Nanobody substitutions against a transcription elongation factor

Target, a transcription elongation factor from Candidatus Verstraetearchaeota: MGGRKRRKIIKKPPKRLPTVFACPNCGNKSISIDVKKEEGRALVRCGVCGIKAEVQISPIEDAVDAYGKFIDDYYHERKLIVAQAGS

Starting nanobody binder, numbered sequentially: EVQLQASGGGLVQAGGSLRLSCAASGRTSDTYVTAWFRQAPGKEREFVTAISWLGRSTSYTDSVKGRFTISRDNAKNTVYLEMNSLKPEDTAVYYCATGNGIFSNNTRLPEFYDYWGQGTQVTVSS

Here is the predicted structure of the unmutated complex.
């Protein structure tokens, strides 16, 4: 009995399906991400509203990490609008 | 859906000033970056300047720094280019363009932009 020694949990992408995320700009689930690991960047684009961005990624990062960075970049710009309205 | 109207070009002597306008109309869009490009006869269209939606981020090609200023008035859906100390080498058709995206180094590339204006001629005589 291996006790707590667990089989290796391999965190592979479950499928090579297009990764689709919610767009913060238009609200549709239409964000696609093209990860360019050899270039250290990812290209983010919304298929509905056309918003696009480029984020920097490390060799161990994937589309989910790139999406998180895109969300941070998007709301950084918007943060000043919200802060002005709130103050 | 979005139409861009560039205006304000003309003939001016070297050392003079012009103000270009880029007015957006048509369907509402979240145009986050607006840029000016220019094209002299026989040359490729080149990046001049860009501004983010809030105006906090701007970029200028080196040859216009200190002479050109980009600004925007979101209440009028209009972006301006103030051109001072004009030189004959500034002679070109100036195009405005808008793209839906986050301001970055790729906003210097024509491929970033989704909508383009017709252009306005700037001619600077010596």
């Amino acid at each position: 009995m291996g006790g707590r020694k667990r089989r290796k949990i391999i965190k592979k992408p479950p499928k090579r399906l297009p990764t689709v995320f919610a767009c913060p700009n238009c609200g549709n689930k239409s964000i696609s991400i093209d990860v360019k690991k050899e270039e250290g960047r990812a290209l983010v684009r919304c298929g509905v509203c056309g918003i696009k961005a480029e984020v920097q990624i490390s060799p161990i990062e994937d589309a989910v990490d790139a999406y998180g960075k895109f969300i941070d970049d998007y709301y950084h710009e918007r943060k000043l609008i919200v802060a002005q309205a709130g103050s | 859906e979005v139409q861009l109207q560039a205006s304000g070009g003309g003939l001016v002597q070297a050392g003079g000033s012009l103000r270009l306008s880029c007015a957006a109309s048509g369907r509402t869009s979240d145009t986050y970056v607006t840029a000016w490009f220019r094209q002299a006869p026989g040359k490729e269209r080149e990046f001049v300047t860009a501004i983010s939606w809030l105006g906090r981020s701007t970029s200028y090609t080196d040859s216009v720094k200190g002479r050109f200023t980009i600004s925007r008035d979101n209440a009028k859906n209009t972006v301006y280019l103030e051109m001072n100390s004009l030189k004959p080498e500034d002679t070109a058709v100036y195009y405005c363009a808008t793209g839906n995206g986050i301001f970055s180094n790729n906003t210097r590339l024509p491929e970033f932009y989704d909508y383009w204006g017709q252009g306005t001629q700037v001619t600077v005589s010596s």

All structures and outcomes here are computed predictions, and real binding may differ.

1. Q: If you tried Leu54Ala + Phe112Ile in the binder, what would you anticipate? A: A predicted decline from the starting design, our reference. Both substitutions shrink hydrophobic side chains, in CDR2 and CDR3 respectively. Neither design docks convincingly, so contacts cannot explain the difference.

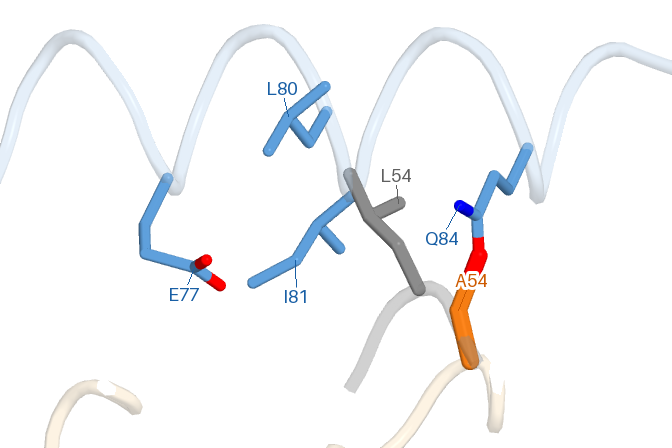
Leu54Ala near target Glu77, Leu80, Ile81 and Gln84, with the old side chain gray, the new one orange and target residues blue. Only one of the repeated predictions is pictured each time, with dashes for its possible hydrogen bonds; only those that persist from model to model count as bonds in the text.

2. Q: Assume Gly99Gln + Ile102Ser are introduced in CDR3. Is binding predicted to drop? A: Yes. A flexible glycine gains a side chain and a hydrophobic residue turns polar, but the placement remains too uncertain to blame either.

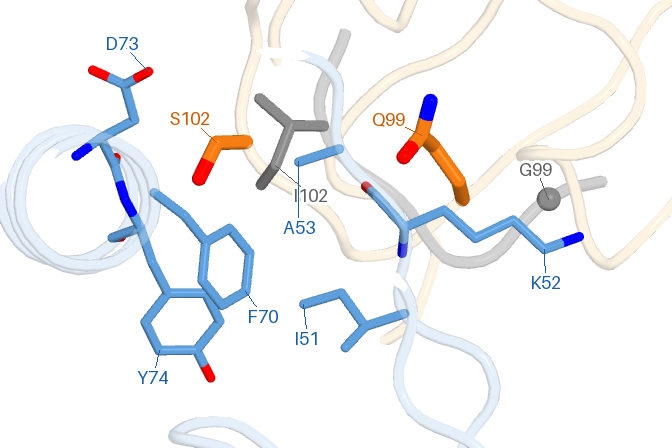
Gly99Gln + Ile102Ser near target Ile51, Lys52, Ala53 and Tyr74.

3. Q: Does Tyr32Thr hold the target more firmly than the reference does? A: No, less firmly, by prediction. Losing this CDR1 aromatic ring is unfavorable on its own, though no reliable binding mode shows why.

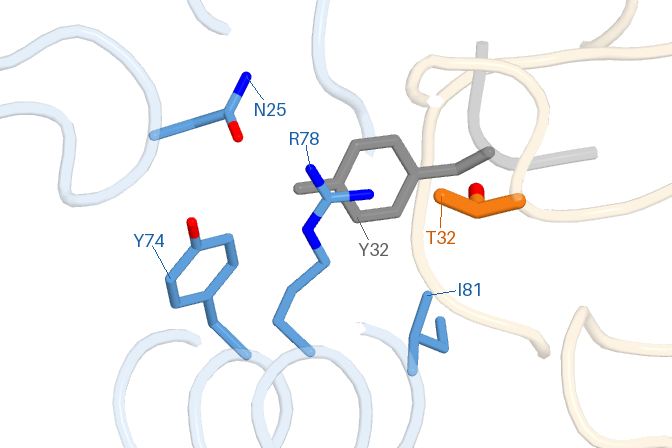
Tyr32Thr near target Asn25, Tyr74, Arg78 and Ile81.

4. Q: What's the verdict on Asn100Trp + Ile102Trp? A: Unfavorable, with weaker binding predicted. Two bulky rings in CDR3 still yield no well-defined interface.

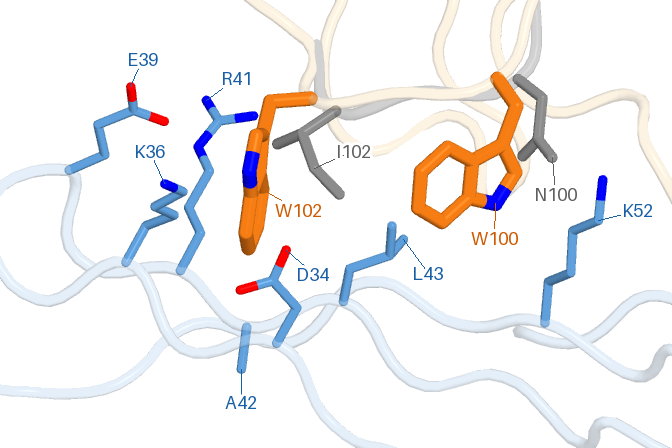
Asn100Trp + Ile102Trp near target Arg41, Leu43 and Lys52, with the old binder laid onto the new pose.

5. Q: What would you anticipate from Asp30Ser + Asp114Leu? A: A predicted decline. The mutant removes negative charges from CDR1 and CDR3, and there are no dependable contacts to interpret.

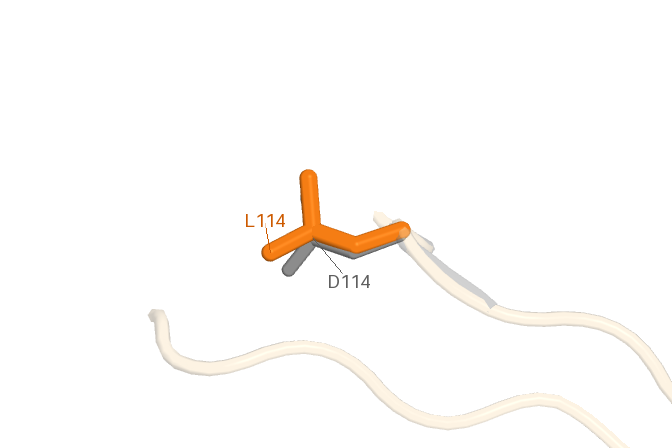
Asp114Leu, with the old binder laid onto the new pose and no target residue close enough to draw.

6. Q: Suppose we make Tyr32Leu + Ile102Leu. Is binding predicted to drop? A: No, it stays about level. Both positions keep hydrophobic bulk, but docking is still uncertain and the starting design remains the reference.

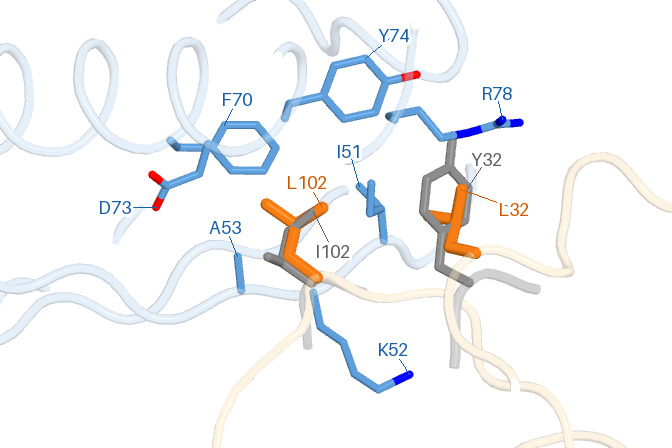
Tyr32Leu + Ile102Leu near target Ile51, Lys52, Tyr74 and Arg78.

7. Q: Is the target bound more firmly with Asp30Ser + Asn106Phe? A: Yes, far more firmly in the prediction, and this becomes the reference. A credible interface now emerges. Binder Ser30 rests against helical target Ile81, while Phe106 in CDR3 lies against target strand residues Lys52 and Glu54. The ring plausibly suits the hydrocarbon stems of these charged side chains, although the two substitutions share the credit.

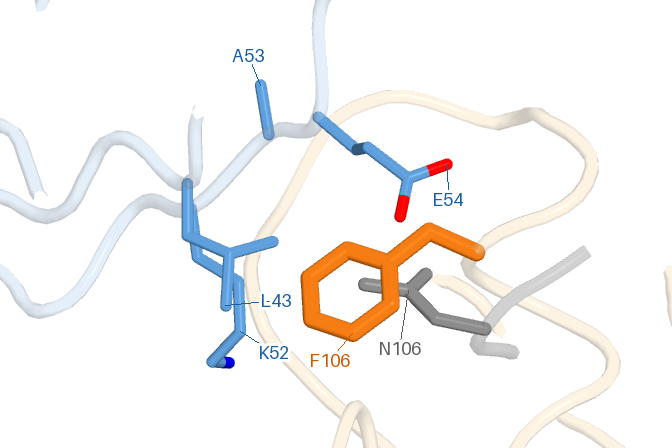
Asn106Phe near target Leu43, Lys52, Ala53 and Glu54.

8. Q: How does Arg56Ile + Asn100Ser fare? A: Far weaker binding is predicted. In the reference, binder Arg56 in CDR2 hydrogen-bonds to target Gln84. Binder Asn100 hydrogen-bonds to the backbone of target Cys49, touches Gly50 and Ile51, and pairs main chains with Lys52. With both replaced, the docking becomes unreliable, and either could be responsible.

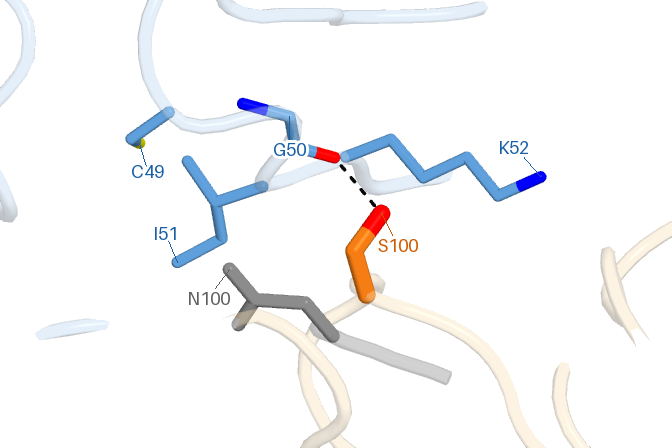
Asn100Ser near target Cys49, Gly50, Ile51 and Lys52.

9. Q: What would you expect from Gly99Trp + Asn100Ile? A: A large predicted decline. Binder Gly99 only grazes target Lys52, but adjoins the backbone pairing at position 100. Tryptophan may crowd this stretch, and isoleucine lacks asparagine's polar group. The mutant has no clear binding mode.

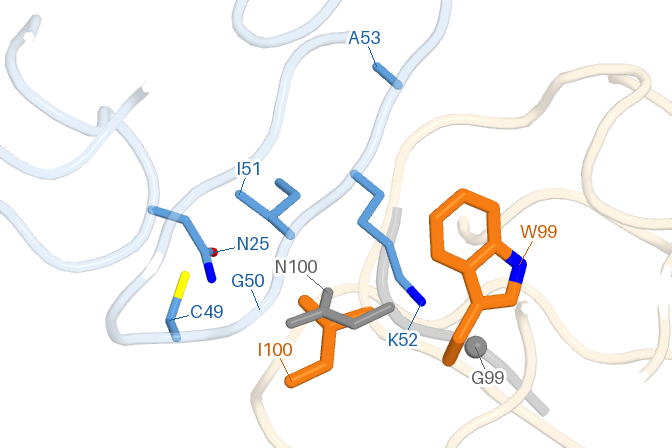
Gly99Trp + Asn100Ile near target Cys49, Gly50, Ile51 and Lys52.

10. Q: Assume Thr31Ile + Asn100Pro are introduced. Is binding predicted to drop? A: No, it rises sharply, giving a new reference. Binder position 31, in CDR1, moves from target Ile51 to Tyr74, Glu77 and Arg78, a helical surface that can accommodate a hydrophobic side chain. Pro100 gives up the hydrogen bond to target Cys49 but keeps the Gly50 and Ile51 contacts and the Lys52 backbone pairing, perhaps while stiffening the loop. Elsewhere, binder Ser30 hydrogen-bonds to target Asn25, binder Leu54 reaches target Leu80, and binder Ser104 meets target Glu54. Binder Arg56 lets go of target Gln84, so that bond appears dispensable.

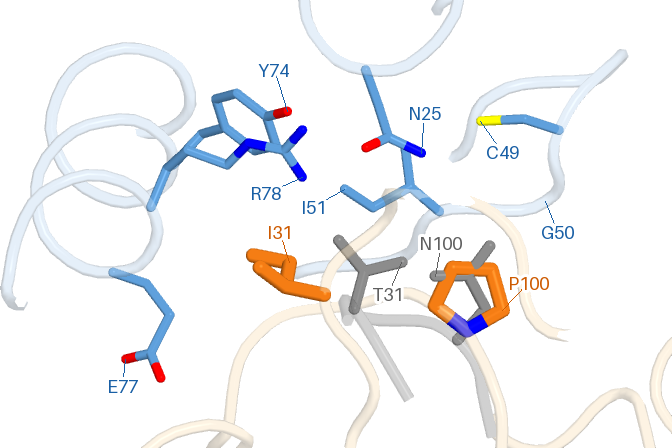
Thr31Ile + Asn100Pro near target Gly50, Ile51, Tyr74, Glu77 and Arg78.

11. Q: Does Pro100Ile bind more firmly than the reference? A: No, less firmly, as modelled. Isoleucine retains the same contacts with target Gly50, Ile51 and Lys52, so these do not explain the loss. Proline's advantage may lie in restraining the backbone.

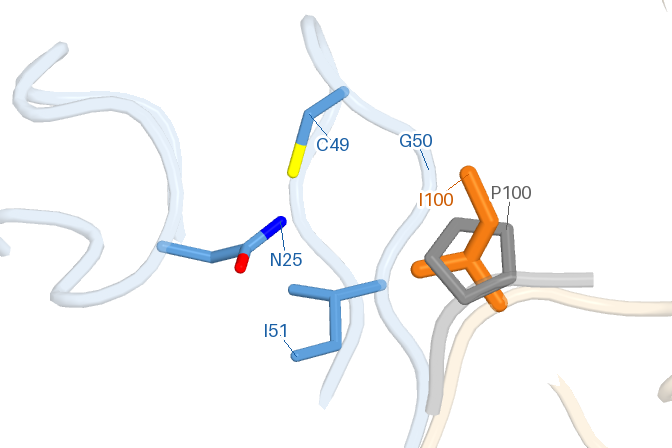
Pro100Ile near target Asn25, Cys49, Gly50 and Ile51.

12. Q: What's the verdict on Ile31Leu? A: Favorable, with stronger binding predicted, and the mutant becomes the reference. Leucine keeps target Tyr74, Glu77 and Arg78 and adds Ile81. Branching farther from the backbone probably fits this helix better. Binder Ser30 trades its bond to target Asn25 for contact with Ile81, binder Leu54 reaches target Gln84, and binder Ile102 shifts from target Asp73 to Glu77. Binder Ser104 loses some packing against target Glu54.

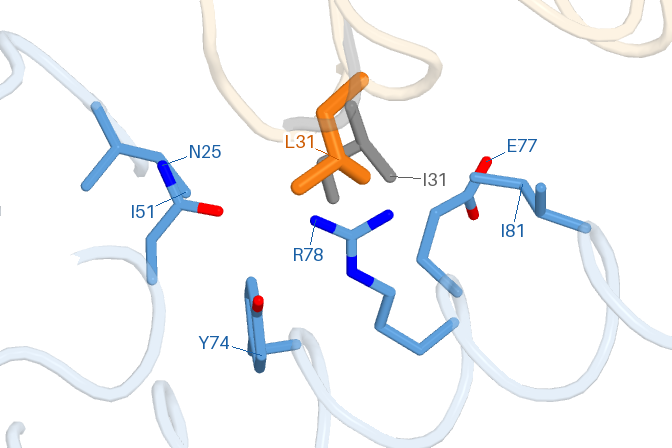
Ile31Leu near target Tyr74, Glu77, Arg78 and Ile81.

13. Q: If you tried Gly101Val + Asp114Ser, what would you anticipate? A: A steep predicted decline. Binder Gly101 skims target Ile51 and Lys52, while binder Asp114 forms a salt bridge with that lysine. The mutant cannot be placed reliably, which could reflect crowding by valine, the missing charge, or both.

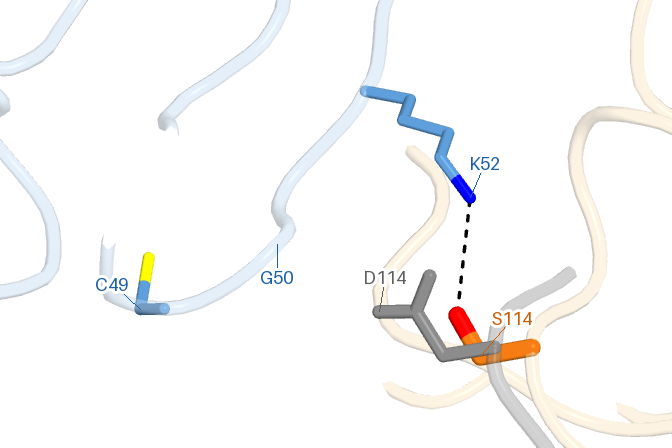
Asp114Ser near target Cys49, Gly50 and Lys52.

14. Q: Suppose we make Phe106Tyr. Is binding predicted to drop? A: No, it stays about level, and the reference keeps phenylalanine. Either ring covers target Leu43, Lys52, Ala53 and Glu54, with a backbone hydrogen bond to Glu54. The added hydroxyl seems tolerated but finds no new partner.

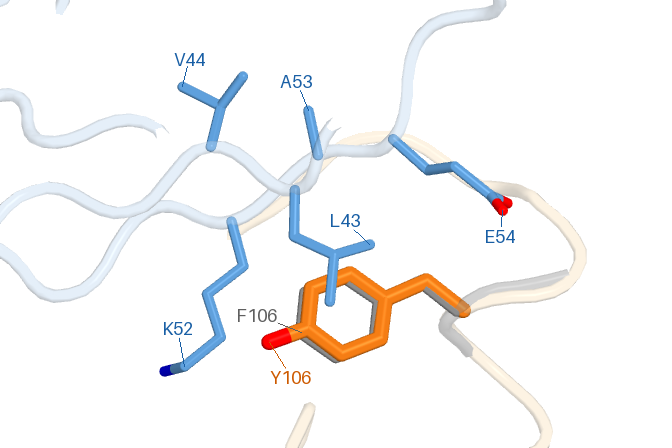
Phe106Tyr near target Leu43, Lys52, Ala53 and Glu54.

15. Q: Is the target held more firmly with Pro100Asn + Ser104Leu? A: No, far less firmly in the prediction, and the docking turns uncertain. Leucine cannot make binder Ser104's side-chain hydrogen bond to target Glu54. Asparagine at 100 supported an interface in mutant 7, which casts suspicion on the leucine, but losing proline may also matter.

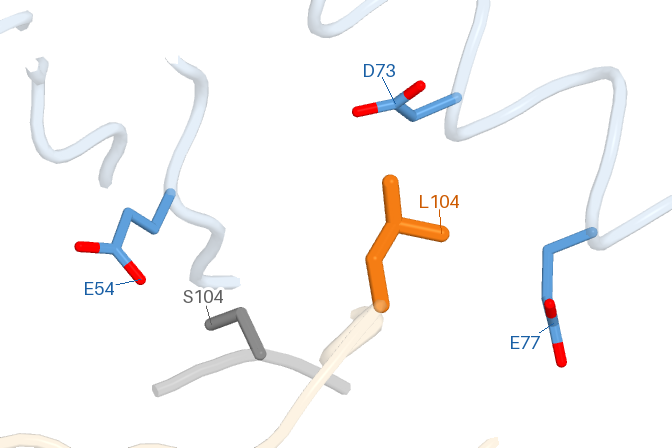
Ser104Leu near target Glu54, Asp73 and Glu77, with the mutant laid onto the earlier pose.

16. Q: How does Leu31Ile + Phe106Gly fare? A: Far weaker binding is predicted. Binder Ile31 keeps target Tyr74 and Glu77 and gains Ile51, but loses Arg78 and Ile81. Binder Gly106 merely brushes target Glu54, and neighboring contacts rearrange. Isoleucine already trailed leucine at 31, and removing the ring from the strand probably deepens the loss.

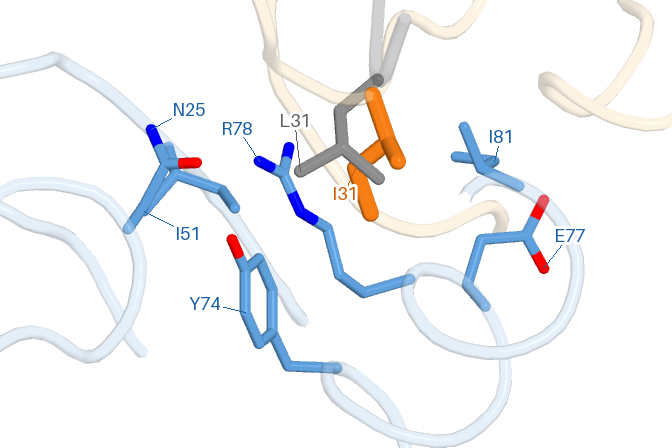
Leu31Ile near target Ile51, Tyr74, Glu77, Arg78 and Ile81.

17. Q: What would you anticipate from Gly101Trp + Phe112Gln? A: A large predicted decline, with no trustworthy interface. Glutamine removes the binder ring that lay against target Lys52, and tryptophan adds bulk where glycine passed close to target Ile51 and Lys52. Their effects cannot be separated.

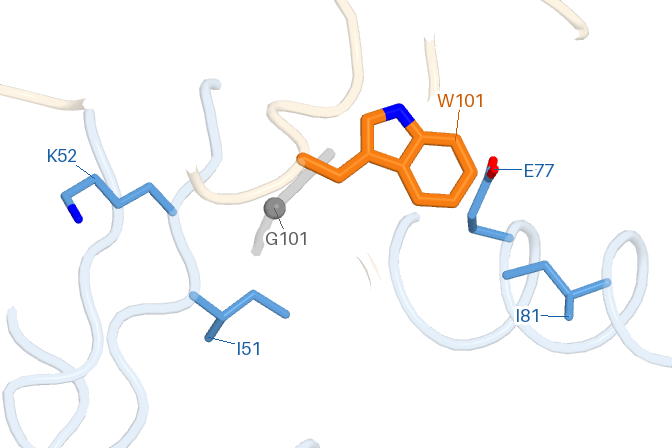
Gly101Trp near target Ile51, Lys52, Glu77 and Ile81, with the mutant laid onto the earlier pose.

The best design is mutant 12, carrying Asp30Ser + Thr31Leu + Asn100Pro + Asn106Phe. It is predicted to bind far better than the start, with a confidently modelled interface.

Final sequence: EVQLQASGGGLVQAGGSLRLSCAASGRTSSLYVTAWFRQAPGKEREFVTAISWLGRSTSYTDSVKGRFTISRDNAKNTVYLEMNSLKPEDTAVYYCATGPGIFSNFTRLPEFYDYWGQGTQVTVSS

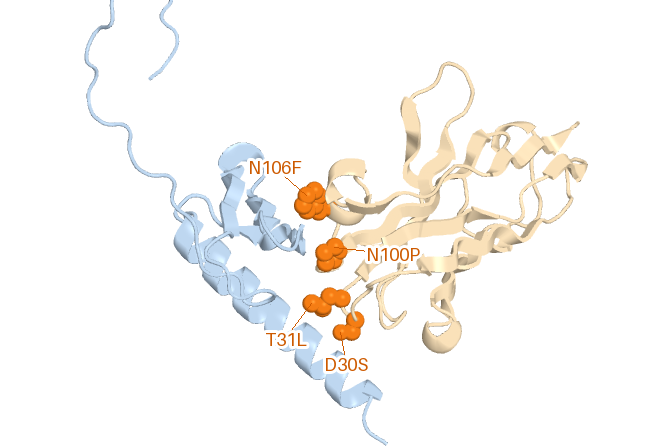
The final complex, with the target pale blue, the binder pale orange and side chains that differ from the start as orange spheres.

The predictions favor a binder that grips both a strand and a helix of this target. Along the strand, binder Pro100 and Ile102 pair backbones with target Lys52, and binder Phe112 and Asp114 offer that lysine a ring and a negative charge. Binder Ser104 and the backbones of Asn105 and Phe106 hydrogen-bond to target Glu54. Position 106 suits an aromatic ring, phenylalanine or tyrosine, and position 100 prefers proline to isoleucine.

On the helix, the predictions favor leucine at binder position 31, against target Tyr74, Glu77, Arg78 and Ile81. Binder Ser30 supports it by hydrogen-bonding to target Arg78, while binder Leu54 covers target Leu80, Ile81 and Gln84.

They argue against enlarging binder Gly99 or Gly101, putting leucine at 104, or removing the rings at 106 and 112 or the charge at 114. These cautions come from paired substitutions, so each is less certain than the direct comparisons at 31 and 100.